The target is the large polyvalent protein-associated domain-containing protein from Bacillota.

Target sequence: MENTLYFKDMRTKDHNDYPSKIYKVEYSRMFIEILDNDHIHGKPHYFGSPRLRDDFINNIKEHILRINLEELLQIQNYWEANN

Starting minibinder: SETAADKPDRLWDVTSELSEEQLEALKRYARRNVKDEKMRKVLVMLANEVLEEKFGTGDLNKTAEEEMKLQDDYQDLSTPESLDELLAIVEAVQ

Modelled complex:
């Protein structure tokens, strides 16, 4: 499943230095999923074209870092504990 | 039948199957017949995105602010019901 990647947003950290947003990106889909406290497992964000999806990703890519599944689970567990 | 997240993929694919003439007809139809402003703008956007991608003839002339508002409108229309209506309109042009 190497076509699905997770990225944490470095701009949006809370008081305990946890990100408030994670992007779940599956290559070539007309959507990404955005994970946060209210949508711990993700909410889709849709694109009208591949150009618009690529523009969105390019606009955020300086501000995101790839994470592995262990860190994803740590962040999701943190969000669940603070609901 | 398909998940809600699959419908944007399908909408792009079906719109991409249209000829240049059909894409221009889709824009004319949307402007003349589609009452809902958000749906009308999204249909014109889809047609122009495909026209530019495949034929180099799309009208993508928008400010960044206008483009952001159009993407917000598409999020508002991304329910299964609204996406099915968009699909039905695009398929009717074929």

Every structure and outcome here is a computed prediction, not a laboratory measurement.

Q: The first variant is D6Q/D9S/L46M/Q75A. The binder's Asp6 and Asp9 form salt bridges with target Arg29, and Asp9 also hydrogen-bonds to the Met30 backbone. Binder Leu46 rests on target Gly48, and binder Gln75 hydrogen-bonds to the backbone of target Tyr46. Is it expected to bind less well than the starting design?

A: Yes, much weaker binding is predicted, with no reliable placement on the target. Removing the charges facing Arg29 and the amide facing Tyr46 could both hurt. The starting design remains the template, the best so far on which each variant is built.

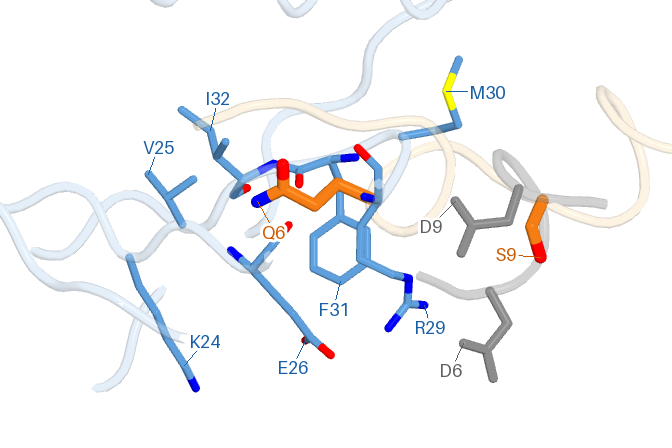
D9S and D6Q overlaid on the template's pose near target Arg29, Met30 and Phe31, with old side chains gray, new ones orange and target residues blue. Only one of the repeated predictions is pictured each time, with dashes for its possible hydrogen bonds; the discussion ignores those that don't recur across predictions.

Q: T63S changes a binder loop threonine that has no lasting contact with the target. Is it worth pursuing for binding?

A: Yes, it is predicted to bind better and becomes the template. Ser63 makes no steady contact either, but binder Gln71 gains a hydrogen bond to the backbone of target Tyr46, while binder Asp9 stops packing against target Met30. Any benefit is presumably indirect.

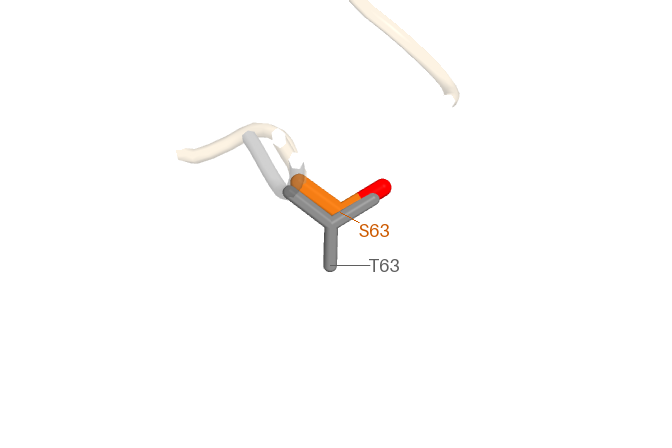
T63S, with no target residue near enough to draw.

Q: Next is E49Q/L60M/Q71V/Q75N. Binder Glu49 hydrogen-bonds to target Ser49, lies against Leu52 and pairs with Arg51, which binder Leu60 also touches. Binder Gln71 and Gln75 both bond to the backbone of target Tyr46. Would I regret ordering it?

A: Probably, since predicted binding falls sharply. Gln49 keeps the hydrogen bond but, being neutral, loses the salt bridge. Met60 and Val71 only graze the target, while Asn75 preserves the glutamine's contacts. The lost polar interactions are plausible causes.

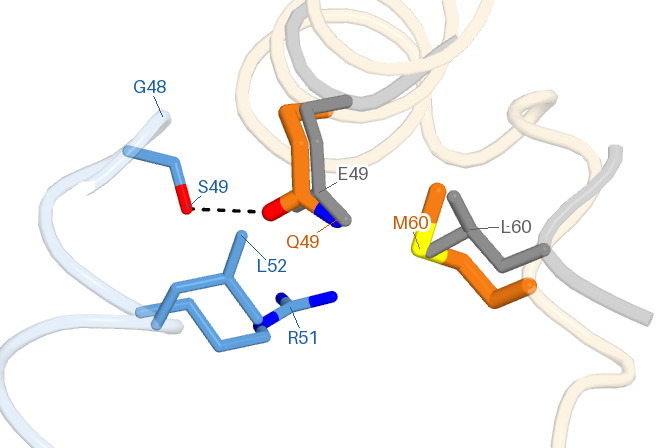
E49Q and L60M beside target Ser49, Arg51 and Leu52.

Q: In A5P/E49D/E67D/L83I, the binder's Glu49 and Glu67 start out paired with target Arg51 and packed against Leu52. Binder Ala5 touches target Phe31, and binder Leu83 touches target Tyr46. Is this predicted to be a gain-of-affinity variant?

A: No, predicted affinity drops. Both aspartates keep their salt bridges and Pro5 still meets Phe31, but Asp49 no longer reaches Leu52 and Ile83 leaves Tyr46. Nearby packing rearranges too, which suggests that keeping the charges is not enough.

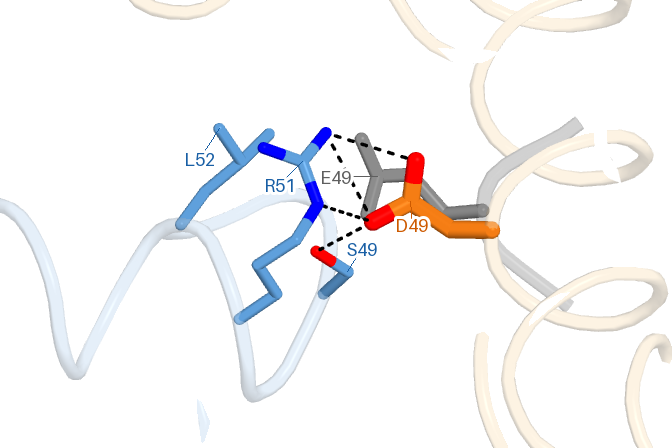
E49D beside target Ser49, Arg51 and Leu52.

Q: E53M replaces a glutamate in the binder's third helix that only brushes target Pro50. Is it expected to bind less well than the template?

A: Yes, far weaker binding is predicted, and the binder has no convincing docked position. So faint a contact does not explain the size of the loss.

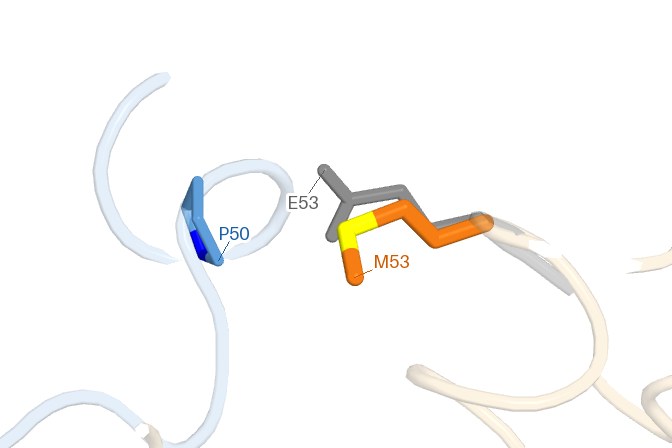
E53M overlaid on the template's pose near target Pro50.

Q: A5I/D9A/E53D/L60F changes the binder residues that meet target Phe31 (Ala5), Arg29 and the Met30 backbone (Asp9), Pro50 (Glu53, faintly) and Arg51 (Leu60). Is it worth pursuing?

A: No, it is predicted to bind much worse. Ile5 adds a contact with target Pro44, but Ala9 merely packs against Met30, without the salt bridge or hydrogen bond. Asp53 loses touch and Phe60 hardly reaches Arg51. The polar losses at position 9 may contribute, though they are not tested alone.

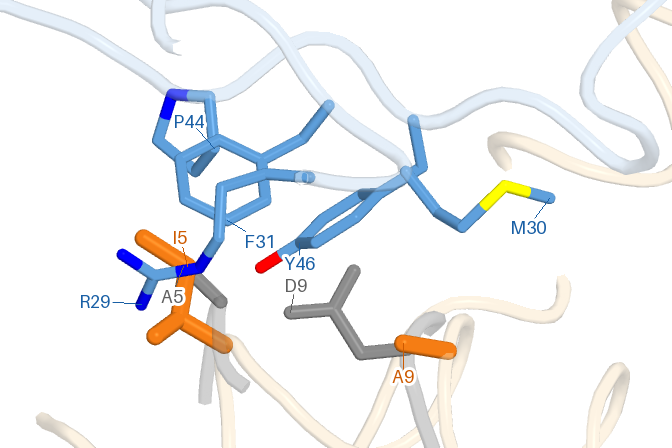
A5I and D9A near target Arg29, Met30, Phe31 and Pro44.

Q: E49S alone replaces the binder glutamate that engages target Ser49, Arg51 and Leu52. Is it an order I'd regret?

A: Probably, because predicted binding gets far worse. The new serine only skims target Ser49, and binder Leu60 and Glu67 lose their packing on target Arg51 and Leu52, respectively. This site appears to need both the reach and the negative charge of glutamate.

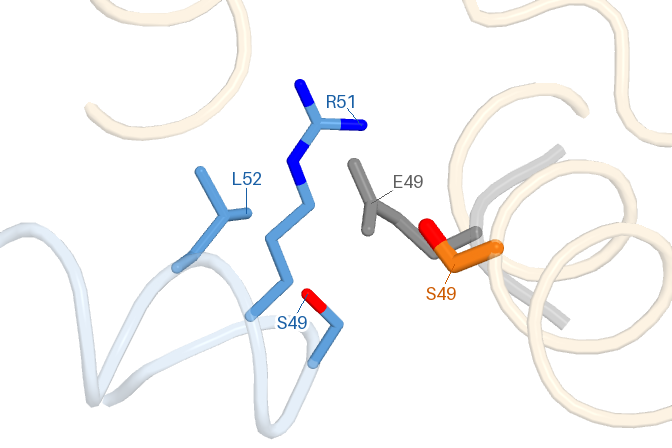
E49S beside target Ser49, Arg51 and Leu52.

Q: Consider W12A/E49Y/Q71I/Q75Y. Binder Trp12 covers target Met30, Ser49 and Pro50, Glu49 pairs with target Arg51, and the two glutamines bond to the backbone of target Tyr46. Does computed affinity rise?

A: No, predicted affinity falls steeply, and no dependable complex emerges. Alanine cannot cover the surface that tryptophan does, and the other substitutions remove a charge and the amides. Any of these could be responsible.

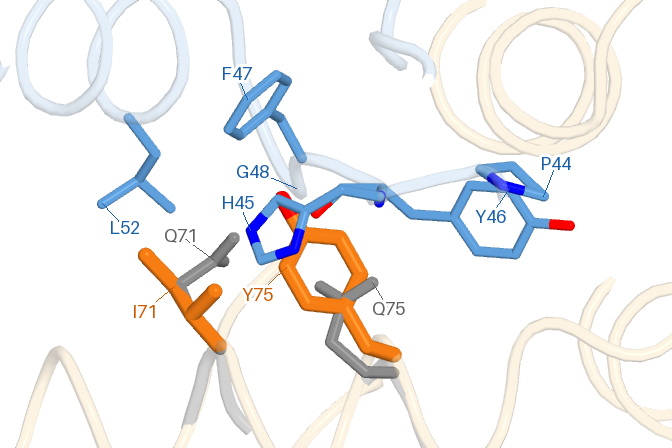
Q75Y and Q71I overlaid on the template's pose near target His45, Tyr46, Phe47 and Leu52.

Q: P8E/W12T/L60D/Q75S alters binder Pro8, which sits against target Met30 and Tyr46, along with Trp12 (on target Met30, Ser49 and Pro50), Leu60 (on Arg51) and Gln75 (on His45 and Tyr46). Is weaker binding expected?

A: Yes, a large loss is predicted, and the binder's placement is uncertain. Putting a charge and a small polar side chain against the greasy Met30 region probably suits it poorly.

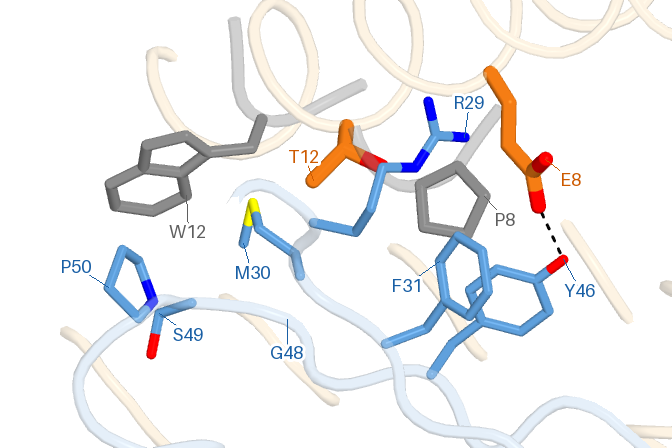
W12T and P8E near target Met30, Tyr46, Ser49 and Pro50.

Q: In D9S/L46W/E53P/L60I, the outgoing binder residues meet target Arg29 and Met30 (Asp9), Gly48 (Leu46), Pro50 (Glu53, faintly) and Arg51 (Leu60). Is this one worth pursuing?

A: No, modelled binding is much worse, with no trustworthy pose. Serine cannot form the salt bridge, tryptophan may crowd Gly48, and proline could disrupt the third helix. Their effects cannot be separated.

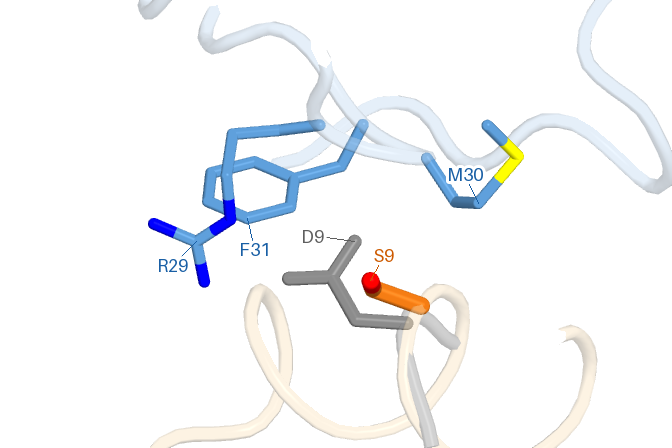
D9S overlaid on the template's pose near target Arg29, Met30 and Phe31.

Q: E53M/Q71I/Q75L/S78F replaces binder Glu53, at the edge of target Pro50, and the binder's Gln71, Gln75 and Ser78, all in contact with target Tyr46. Would I regret ordering it?

A: Probably, as predicted binding is far worse and the docking unresolved. Hydrophobic side chains cannot replace the glutamines' hydrogen bonds, but E53M does similar damage alone, so this says little about the other positions.

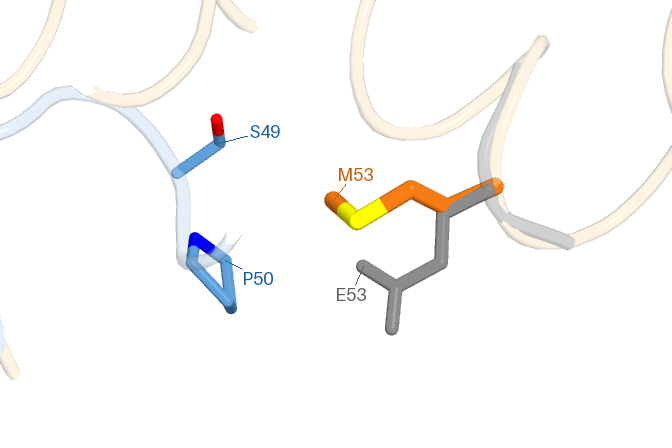
E53M overlaid on the template's pose near target Ser49 and Pro50.

Q: Next comes P8L/M45I/E67H/Q75T. Binder Pro8 touches target Met30 and Tyr46, and Met45 grazes target Gly48 and Leu52. Binder Glu67 pairs with target Arg51 while lying near the like-charged Asp55, and Gln75 bonds to target Tyr46. Is there a gain in predicted affinity?

A: No, computed affinity drops heavily, and no clear binding mode appears. Histidine would ease any repulsion from Asp55, but it gives up the salt bridge, and threonine may be too short to reach the Tyr46 backbone.

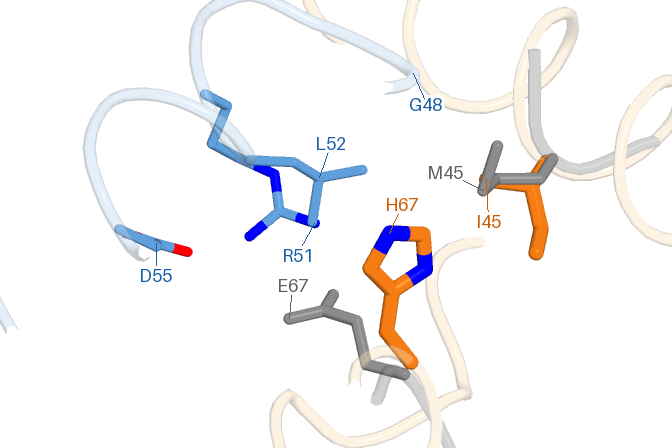
E67H and M45I overlaid on the template's pose near target Gly48, Arg51, Leu52 and Asp55.

Q: In P8V/E21S/K41R/K62R, only Pro8 among the outgoing binder residues steadily touches the target, at Met30 and Tyr46. Is this variant expected to bind less well than the template?

A: No, better binding is predicted, and all four substitutions join the template. Val8 keeps the same partners and may suit them as a compact hydrophobic residue. Ser21 and Arg41 stay off the interface, while Arg62 comes near target Arg51, a like charge. The contacts do not explain the gain.

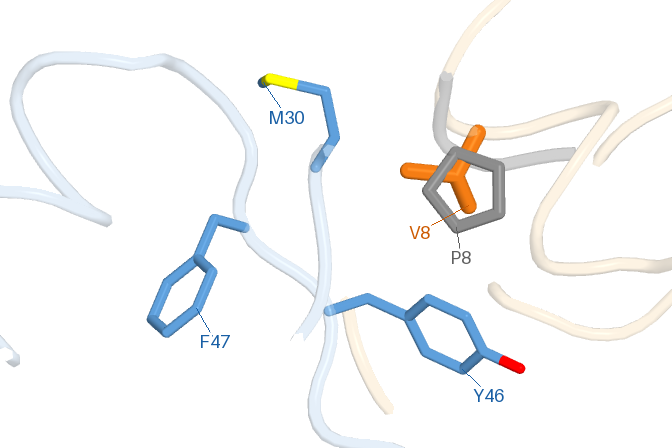
P8V beside target Met30, Tyr46 and Phe47.

Q: A5F/W12L/E49Y/S78G changes binder Ala5 (on target Phe31), Trp12 (on Met30 and Gly48 through Pro50), Glu49 (paired with Arg51) and Ser78 (on Tyr46). Is it worth pursuing?

A: No, it is predicted to bind far worse, without settling into a credible complex. Leucine offers less surface than tryptophan, but losing Glu49 may be enough by itself, as E49S suggests.

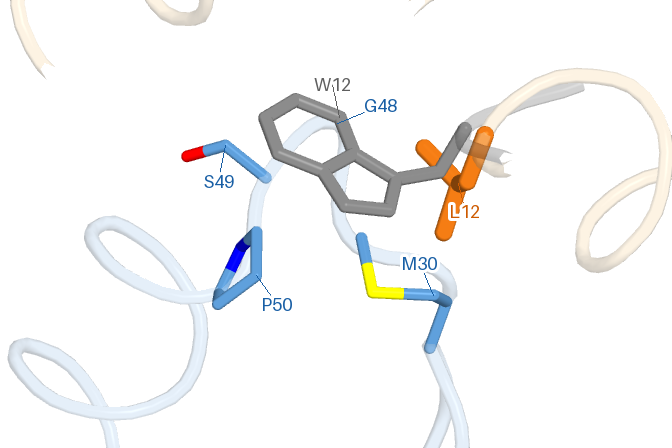
W12L overlaid on the template's pose near target Met30, Gly48, Ser49 and Pro50.

Q: In E37P/V50A/Y74F/E91R, binder Tyr74 lies against target Tyr46, Phe47 and Gly48, and the other three residues make no regular contact. Is it something I'd regret ordering?

A: No, predicted binding improves, and this becomes the template. Phe74 keeps the same contacts, so the hydroxyl seems dispensable. The other new residues stay clear of the target, and binder Trp12 loses its contact with Gly48. No single substitution can be credited.

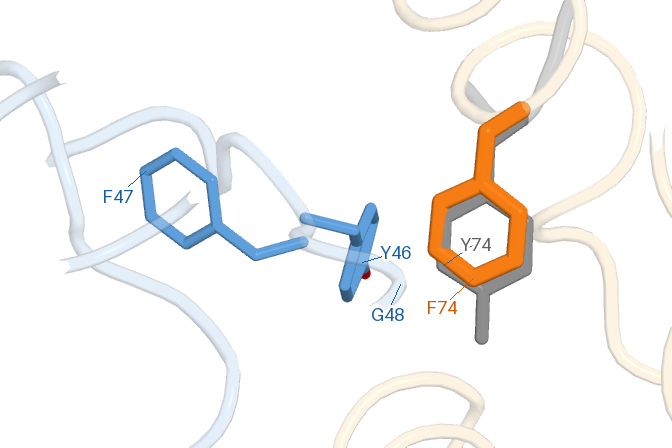
Y74F beside target Tyr46, Phe47 and Gly48.

Q: In A4P/A5P/Q75N/D76E, binder Ala4 starts against target Tyr46 and Ala5 against Phe31. Binder Gln75 meets target His45 and Tyr46, while Asp76 has no steady partner. Is this predicted to be a gain-of-affinity variant?

A: No, predicted affinity is about the same, so the template stays. Pro4 loosens from Tyr46 as Pro5 picks it up, and Glu76 remains uninvolved. Asn75 loses His45 but keeps the backbone hydrogen bond, which may be why it is tolerated.

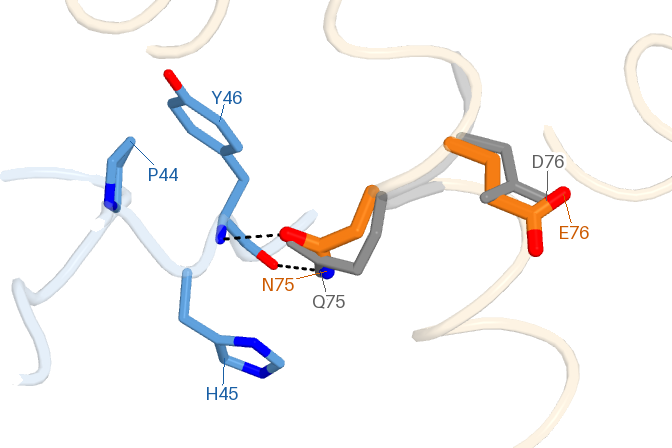
Q75N and D76E near target Pro44, His45 and Tyr46.

The best design carries P8V/E21S/E37P/K41R/V50A/K62R/T63S/Y74F/E91R. It has a confidently modelled interface and is predicted to bind far better than the starting design.

Final sequence: SETAADKVDRLWDVTSELSESQLEALKRYARRNVKDPKMRRVLVMLANEALEEKFGTGDLNRSAEEEMKLQDDFQDLSTPESLDELLAIVRAVQ

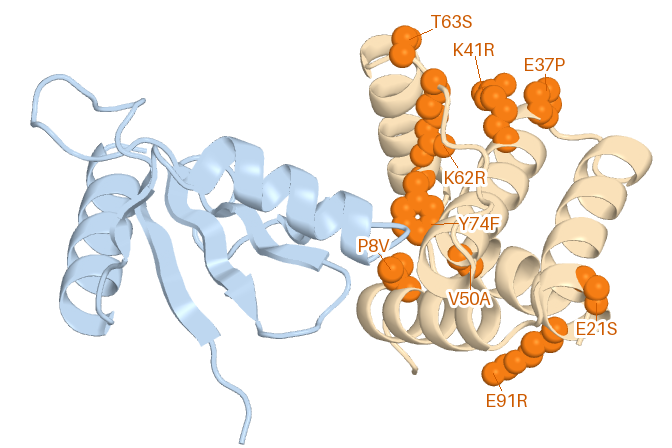
The whole final complex, with the target pale blue, the binder pale orange and side chains that differ from the start as orange spheres.

The predictions favor acidic binder residues facing the target's arginines: Asp6 and Asp9 at Arg29, and Glu49 and Glu67 at Arg51. The evidence is clearest for Glu49. They also favor a large aromatic at binder position 12 over target Met30 and Pro50, a compact nonpolar residue at 8, leucines at 46 and 60, and an aromatic ring at 74 along target Tyr46 to Gly48. At binder position 75 they favor an amide, glutamine or asparagine, that bonds to the backbone of target Tyr46.

The changes to avoid are serine at binder position 49, methionine at 53 and, less certainly because they are only tested in combination, shrinking Trp12 or removing the other acids or the amide at 75. The predicted gains all come from variants that leave this core intact and make modest changes at the interface or substitutions outside it.